Client: How does an antibody grip a site where acidic side chains crowd beside a hydrophobic patch and a lysine? My target is a bacterial ATP-binding protein, or possibly one domain of it.

Target: MTVSLADVLIHIDETLSAEDRSDVEGLLRDVEGVVSVHNPEDRPHLTLVGYRPDVTDAGTLLQGIRAKGVHAQMVGL

Starting Fv: VH: QVQLVQSGAEVKKPGASVKVSCKASGYTFTNYSIHWVRQAPGQGLEWMGYIQLQSGHTKYNEKFRGKATMTSDTSASTAYMELSSLRSDDTAVYYCARMTLSVDGLDYWGQGTTVTVSS VL: DIVMTQSPSTLSASVGDRVTITCKASQDGIGLMAWYQQKPGKAPKLLISDNSNLQSGVPSRFSGSGSGTEFTLTISSLQPDDFATYFCQQTYLFILTFGQGTKLEIK

Structure prediction before any mutation:
Amino acid sequence: MTVSLADVLIHIDETLSAEDRSDVEGLLRDVEGVVSVHNPEDRPHLTLVGYRPDVTDAGTLLQGIRAKGVHAQMVGL
Amino acid sequence: QVQLVQSGAEVKKPGASVKVSCKASGYTFTNYSIHWVRQAPGQGLEWMGYIQLQSGHTKYNEKFRGKATMTSDTSASTAYMELSSLRSDDTAVYYCARMTLSVDGLDYWGQGTTVTVSS
Amino acid sequence: DIVMTQSPSTLSASVGDRVTITCKASQDGIGLMAWYQQKPGKAPKLLISDNSNLQSGVPSRFSGSGSGTEFTLTISSLQPDDFATYFCQQTYLFILTFGQGTKLEIK
């Protein structure tokens, strides 16, 4: 049995408060299959998510973020 | 089966406090947020805020900041909302509702708790 | 803050009628609209999410459409069970805003 890991970089157009950014990270960490979430301070509009592609997918992660009322899209790594 | 069951009706005097509970069952409580919505007699729906149940993080409609306090007890699968310094215009039905990750909207609602504030 | 304006505020109609309720947002949010039905003494019930995604158990005579700042809920052939108050709702920047409601009454 081989465990695969994937990454997605998500861009959020809006400038979020630190509070709202923390909510996005918590939301993502609660998704089954997500193993890491990182939002660098010098890139506040970008969130790097590591996940297991056998459990979830980037589309599911992106939809969860959009449901909070932000413009978001996947960007390449 | 997803269910949110709220505490019973309350009658309070001005200046008092009330704490409404919302007990969840049929799903993993910490994977969602609980929102609170009020409806004054004959009026529409007014969003008050939410609590994110994994982190305990809260967000309030600014109208209710300082008036409402939202908390949770994850071991009991229960969310709470406390209203302080009650006034007669706080008389309303207060609903809890769940927001799911995959659907934009409040997909399951409690039955509502009527809070009446009268002298 | 997004202001959600529903029209009409009250609608009188007969069984079998096609009715349309409109919700306008004061600015373009994400374009994701939810619709709720509420009967007297009951909690609201989610009918439609994501503009047009019909919730499980909701009759197919209900439909939603729209984009940008204008959204509609349509009931293709009104049934007795459909007389209720209807609310739209949008989320923007983690804030939920409801429309003021549309009361659908029997003519």

Consultant: It has to accommodate charges while covering nonpolar surface, across two helices and their neighbouring loops. Every structure and outcome here is computed, not measured. Numbering runs sequentially along each chain; binder residues carry VH or VL, and all others are the target's. Each mutant is built on and compared with the incumbent, the best design so far.

Client: Would VH K59T, in CDR-H2, outcompete the starting design?

Consultant: No, it is predicted to lose. VH Lys59 forms a salt bridge with Asp20, whereas threonine only brushes Asp23. A short, neutral side chain probably serves this acidic stretch less well.

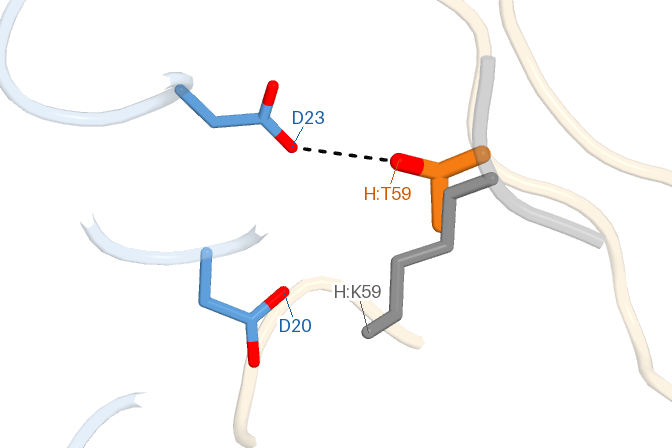
VH K59T, with the old side chain gray, the new one orange, and target Asp20 and Asp23 blue. The close-ups each come from a single predicted structure, whose polar contacts are dashed; only those that persist from model to model count as bonds in the text.

Client: Say we put VH L101H into CDR-H3. Gain, loss, or no real change?

Consultant: A predicted gain, and it becomes the incumbent. Leucine lies against Leu27 and Val31; histidine meets Leu27 and Asp30, and its backbone hydrogen-bonds to Lys68. That bond may help, as may a new salt bridge from framework VH Arg65 to Glu19.

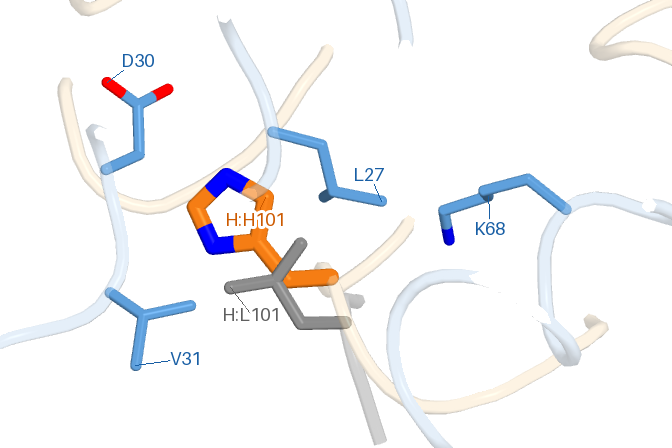
VH L101H with target Leu27, Asp30, Val31 and Lys68.

Client: So if I introduce VH V103I in the same loop, does binding go down?

Consultant: No, predicted binding holds steady. Valine grazes Ala67 and Lys68, while isoleucine makes a backbone hydrogen bond to Lys68. The added contact brings no clear benefit, so valine stays.

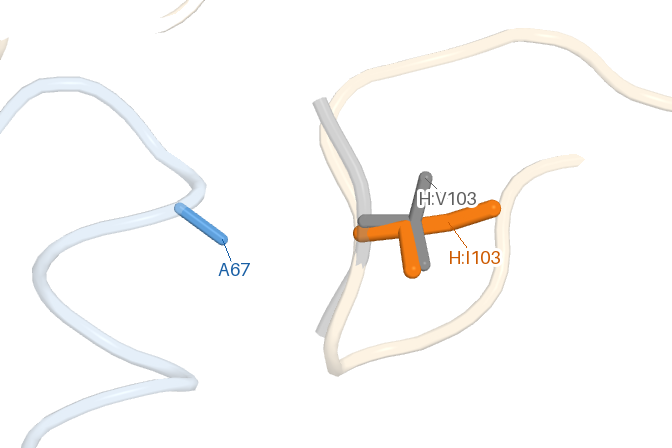
VH V103I beside target Ala67.

Client: Does VL T91I, in CDR-L3, represent an improvement?

Consultant: Yes, a modelled improvement, and it is carried forward. Both side chains rest against Lys68, but isoleucine plausibly suits the lysine's hydrocarbon stem better. VH His57 also picks up contact with Ser22.

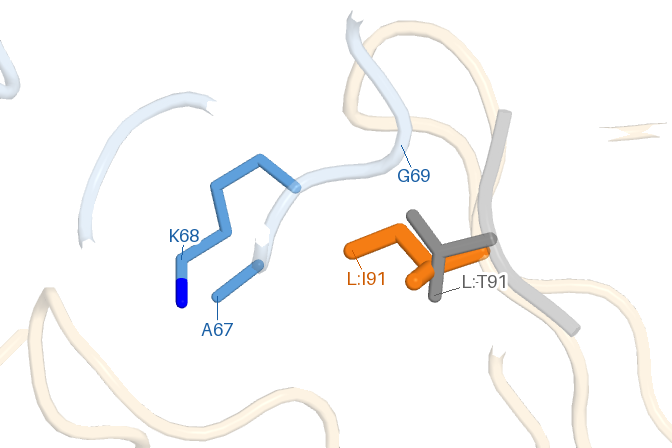
VL T91I with target Ala67, Lys68 and Gly69.

Client: Summarise the binding consequence of VH H57N, in CDR-H2.

Consultant: Unaltered predicted binding, so histidine stays. Both residues touch and hydrogen-bond to Asp23, and asparagine replaces packing at Ser22 with a hydrogen bond. That may offset the salt bridges lost from VH Lys59 to Asp23 and VH Arg65 to Glu19.

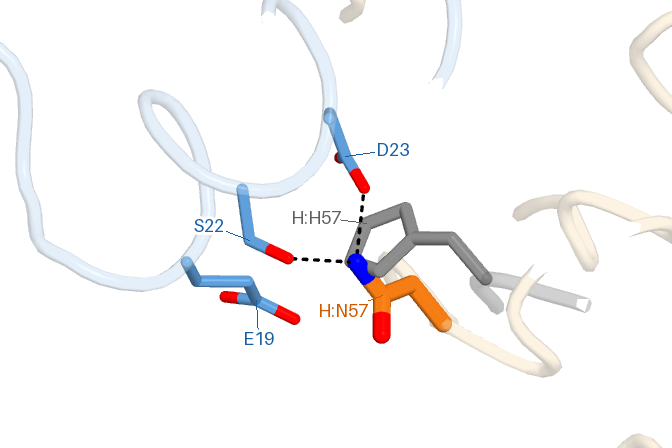
VH H57N with target Glu19, Ser22 and Asp23.

Client: Would VL F94T, in CDR-L3, outcompete the incumbent?

Consultant: No, it is expected to lose heavily. The phenylalanine spans Asp23, Val24, Leu27, Lys68 and Val70, bridging both helices. Threonine keeps the backbone hydrogen bond to Lys68 but lies against only Asp23, probably leaving the hydrophobic patch unfilled.

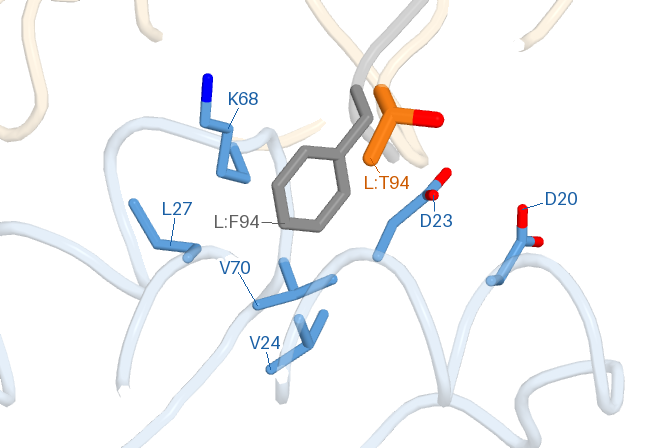
VL F94T with target Asp23, Val24, Leu27, Lys68 and Val70.

Client: Say we engineer VH S102L into CDR-H3. Gain, loss, or neither?

Consultant: No real change is predicted, and serine stays. A backbone hydrogen bond to Gln63 gives way to leucine packing against Thr60, apparently an even trade.

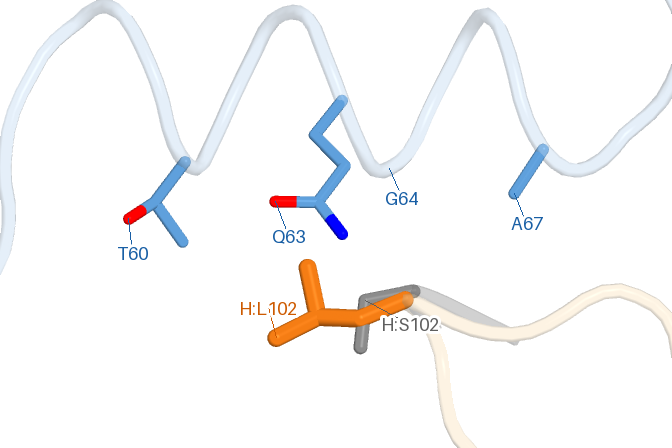
VH S102L with target Thr60, Gln63, Gly64 and Ala67.

Client: If I introduce VL L32D in CDR-L1, does binding go down?

Consultant: No, it holds steady in the model. Aspartate gives up leucine's contact with Ala67 and finds no lasting partner, while VL Ile30 loses touch with Gly69. These contacts seem dispensable, but the incumbent stands.

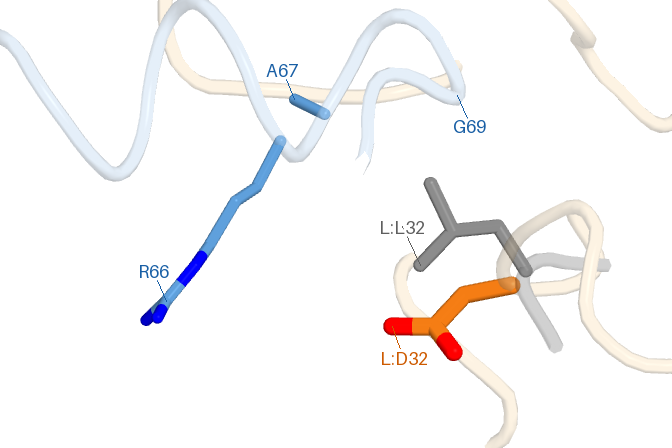
VL L32D with target Arg66, Ala67 and Gly69.

Client: Is VH D104I, in CDR-H3, an improvement?

Consultant: No, a predicted regression. Isoleucine settles against Ala67, which aspartate only skims. However, VL Leu32 loses Ala67, and VH Val103 loses the backbone hydrogen bond it now makes to Lys68. The substitution may unsettle its neighbours.

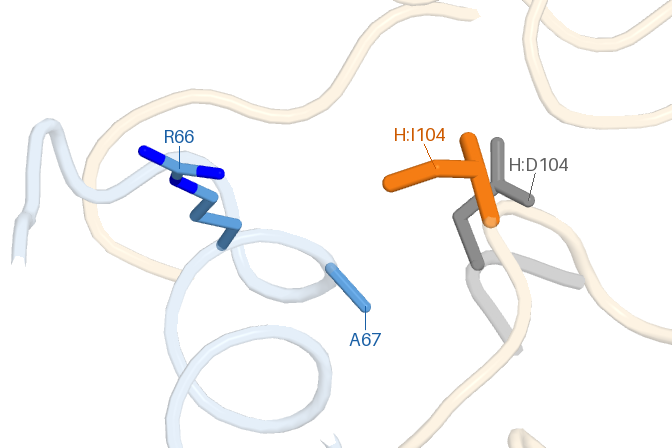
VH D104I with target Arg66 and Ala67.

Client: Sum up the effect of VH Y50T, in CDR-H2.

Consultant: Computed binding is unaltered, and tyrosine stays. It hydrogen-bonds to Asp23, whereas threonine makes no persistent contact. Asp23 has other partners, which may make this bond expendable.

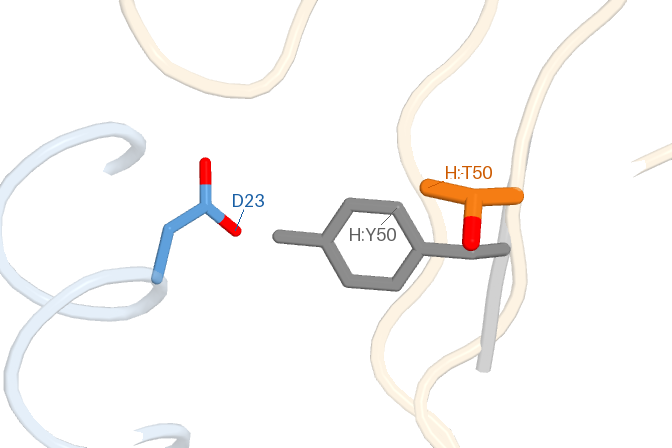
VH Y50T beside target Asp23.

Client: Would VL L93N, in CDR-L3, beat the incumbent?

Consultant: No, it is predicted to lose. Leucine leans on Glu14 and pairs its backbone with those of Lys68 and Gly69. Asparagine keeps only the Gly69 bond, and VH loses polar contacts with Glu19 and Asp23. The leucine may help position the loop.

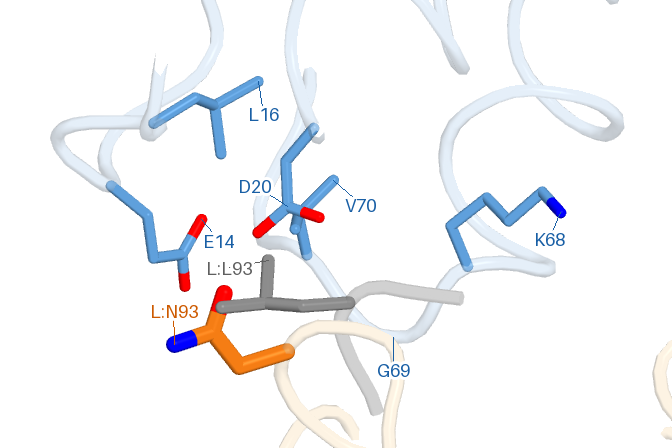
VL L93N with target Glu14, Lys68 and Gly69.

Client: Say we make VL Y92Q, next door. Gain, loss, or no real change?

Consultant: No real change is expected, so tyrosine remains. It makes only glancing contact with Glu14, Lys68, Gly69 and His71, as glutamine does with Lys68 and Gly69. Neither appears to contribute much.

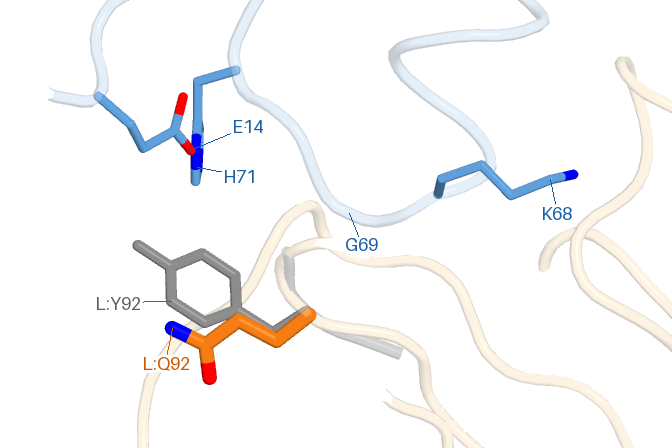
VL Y92Q with target Glu14, Lys68, Gly69 and His71.

Client: If I introduce VH N31I in CDR-H1, does binding go down?

Consultant: No, predicted binding rises sharply, making this the incumbent. Asparagine has no stable contact and isoleucine merely brushes Asp30, so direct contacts do not explain the size of the gain. The effect may be indirect: VH Tyr50 now presses against Asp23, and VH Lys59 gains packing and a salt bridge with Glu19.

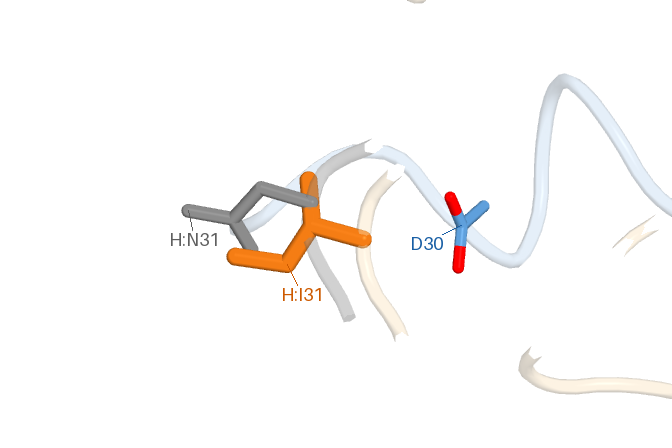
VH N31I beside target Asp30.

Client: Does VH H101I, in CDR-H3, improve binding?

Consultant: No, modelled binding is neither better nor worse, and histidine stays. It now touches Leu27, Asp30 and Val31 and hydrogen-bonds to Asp30. Isoleucine gives up Leu27 and that hydrogen bonding but keeps the backbone bond to Lys68. The original leucine lacks this bond, so backbone placement may matter more than polarity.

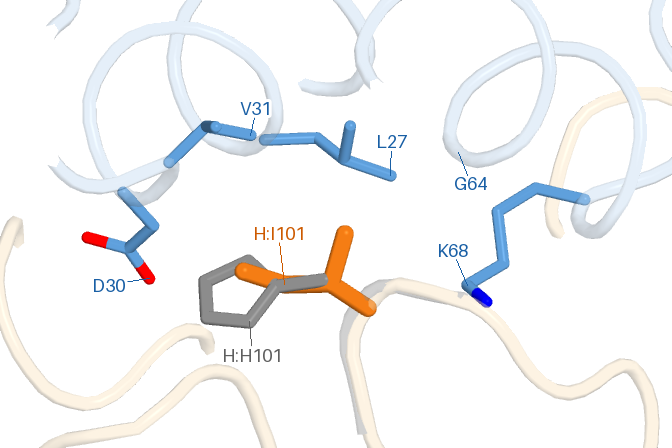
VH H101I with target Leu27, Asp30, Val31 and Lys68.

Client: Summarise the consequence of VH Q52M, in CDR-H2.

Consultant: Greatly reduced predicted binding. Glutamine sits against Gly26 and hydrogen-bonds to the backbone of Asp23. Methionine covers Gly26 and Leu27 but cannot donate that bond, and VH Tyr50, VH His57 and VH Lys59 all shed contacts. The amide probably anchors the loop.

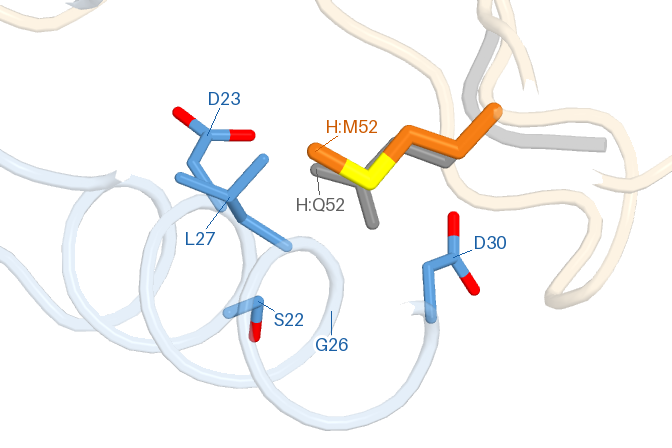
VH Q52M with target Asp23, Gly26 and Leu27.

Client: Would VH K59Y, in that same loop, outcompete the incumbent?

Consultant: No, it is predicted to fall far behind. Lysine now forms salt bridges with Glu19, Asp20 and Asp23. Tyrosine touches Glu19 and Asp20 and hydrogen-bonds to the latter, but like threonine it is neutral. The missing positive charge is the likely common cause.

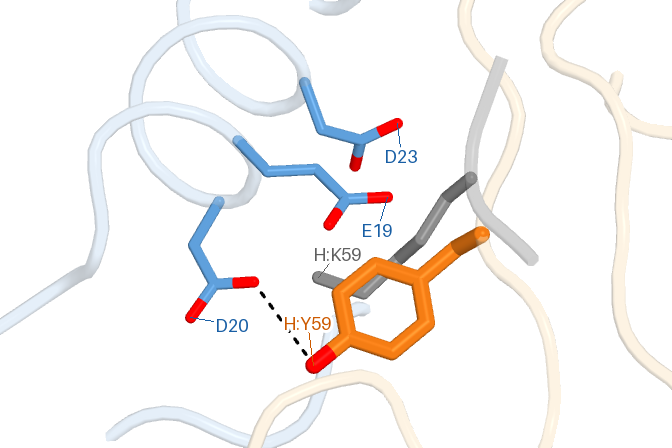
VH K59Y with target Glu19, Asp20 and Asp23.

Client: Say we restore threonine in CDR-L3 with VL I91T. Gain, loss, or neither?

Consultant: A large predicted loss. Either residue contacts Lys68, but with threonine, CDR-H2 loses contacts at Glu19 and Asp23. This agrees with the forward substitution and suggests that isoleucine helps seat the wider interface.

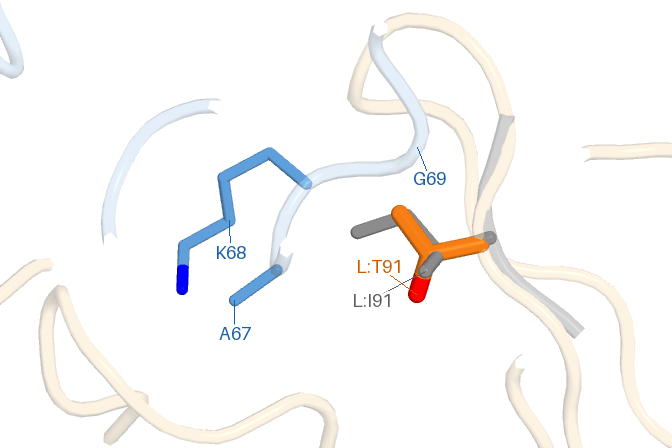
VL I91T with target Ala67, Lys68 and Gly69.

Client: And if I introduce VL F94D in CDR-L3, does binding go down?

Consultant: Yes, predicted binding drops steeply. The mutant has no reliably modelled placement, so its contacts cannot be described. Like threonine, aspartate removes the ring from Val24, Leu27 and Val70, and its charge is presumably unwelcome beside Asp23.

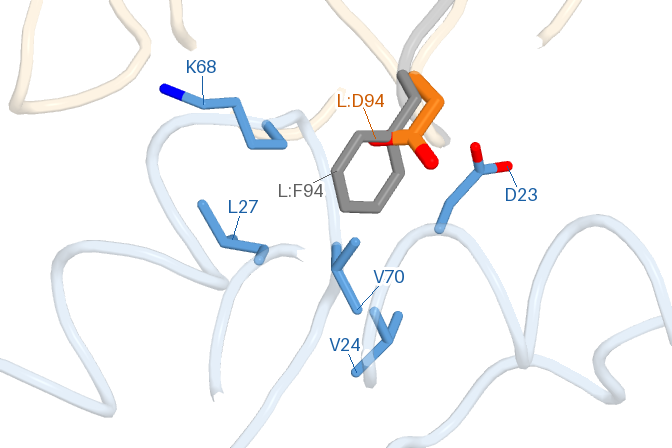
VL F94D laid onto the incumbent's pose, with target Asp23, Val24, Leu27, Lys68 and Val70.

Client: Which design ranks highest overall?

Consultant: The one carrying VH N31I, VH L101H and VL T91I. It is predicted to bind far better than the start, with a confidently modelled interface.

Final Fv: VH: QVQLVQSGAEVKKPGASVKVSCKASGYTFTIYSIHWVRQAPGQGLEWMGYIQLQSGHTKYNEKFRGKATMTSDTSASTAYMELSSLRSDDTAVYYCARMTHSVDGLDYWGQGTTVTVSS VL: DIVMTQSPSTLSASVGDRVTITCKASQDGIGLMAWYQQKPGKAPKLLISDNSNLQSGVPSRFSGSGSGTEFTLTISSLQPDDFATYFCQQIYLFILTFGQGTKLEIK

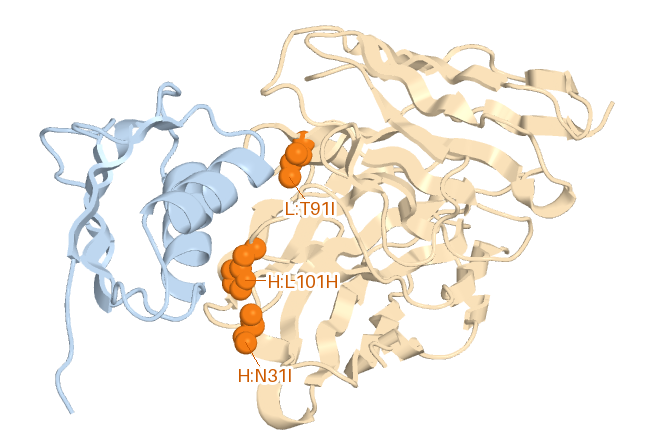
The whole final complex, target pale blue and binder pale orange, with side chains that differ from the start as orange spheres.

Client: So what does this target want from a binder?

Consultant: The predictions favor a hydrophobic CDR-L3: phenylalanine at VL 94 between the helices, isoleucine at VL 91 against Lys68, and leucine at VL 93, whose backbone pairs with Lys68 and Gly69. Along the acidic helix they favor a positive charge at VH 59 and a hydrogen-bonding glutamine at VH 52. They also prefer isoleucine at VH 31, despite its scant contact, and histidine or isoleucine at VH 101, with the backbone reaching Lys68.

VH 50, 57, 102 and 103 and VL 32 and 92 each tolerate the one substitution examined. The predictions argue against small polar or acidic residues at VL 94, threonine at VL 91, asparagine at VL 93, neutral replacements at VH 59, and hydrophobic replacements at VH 52 or VH 104, where extra packing comes with lost hydrogen bonds.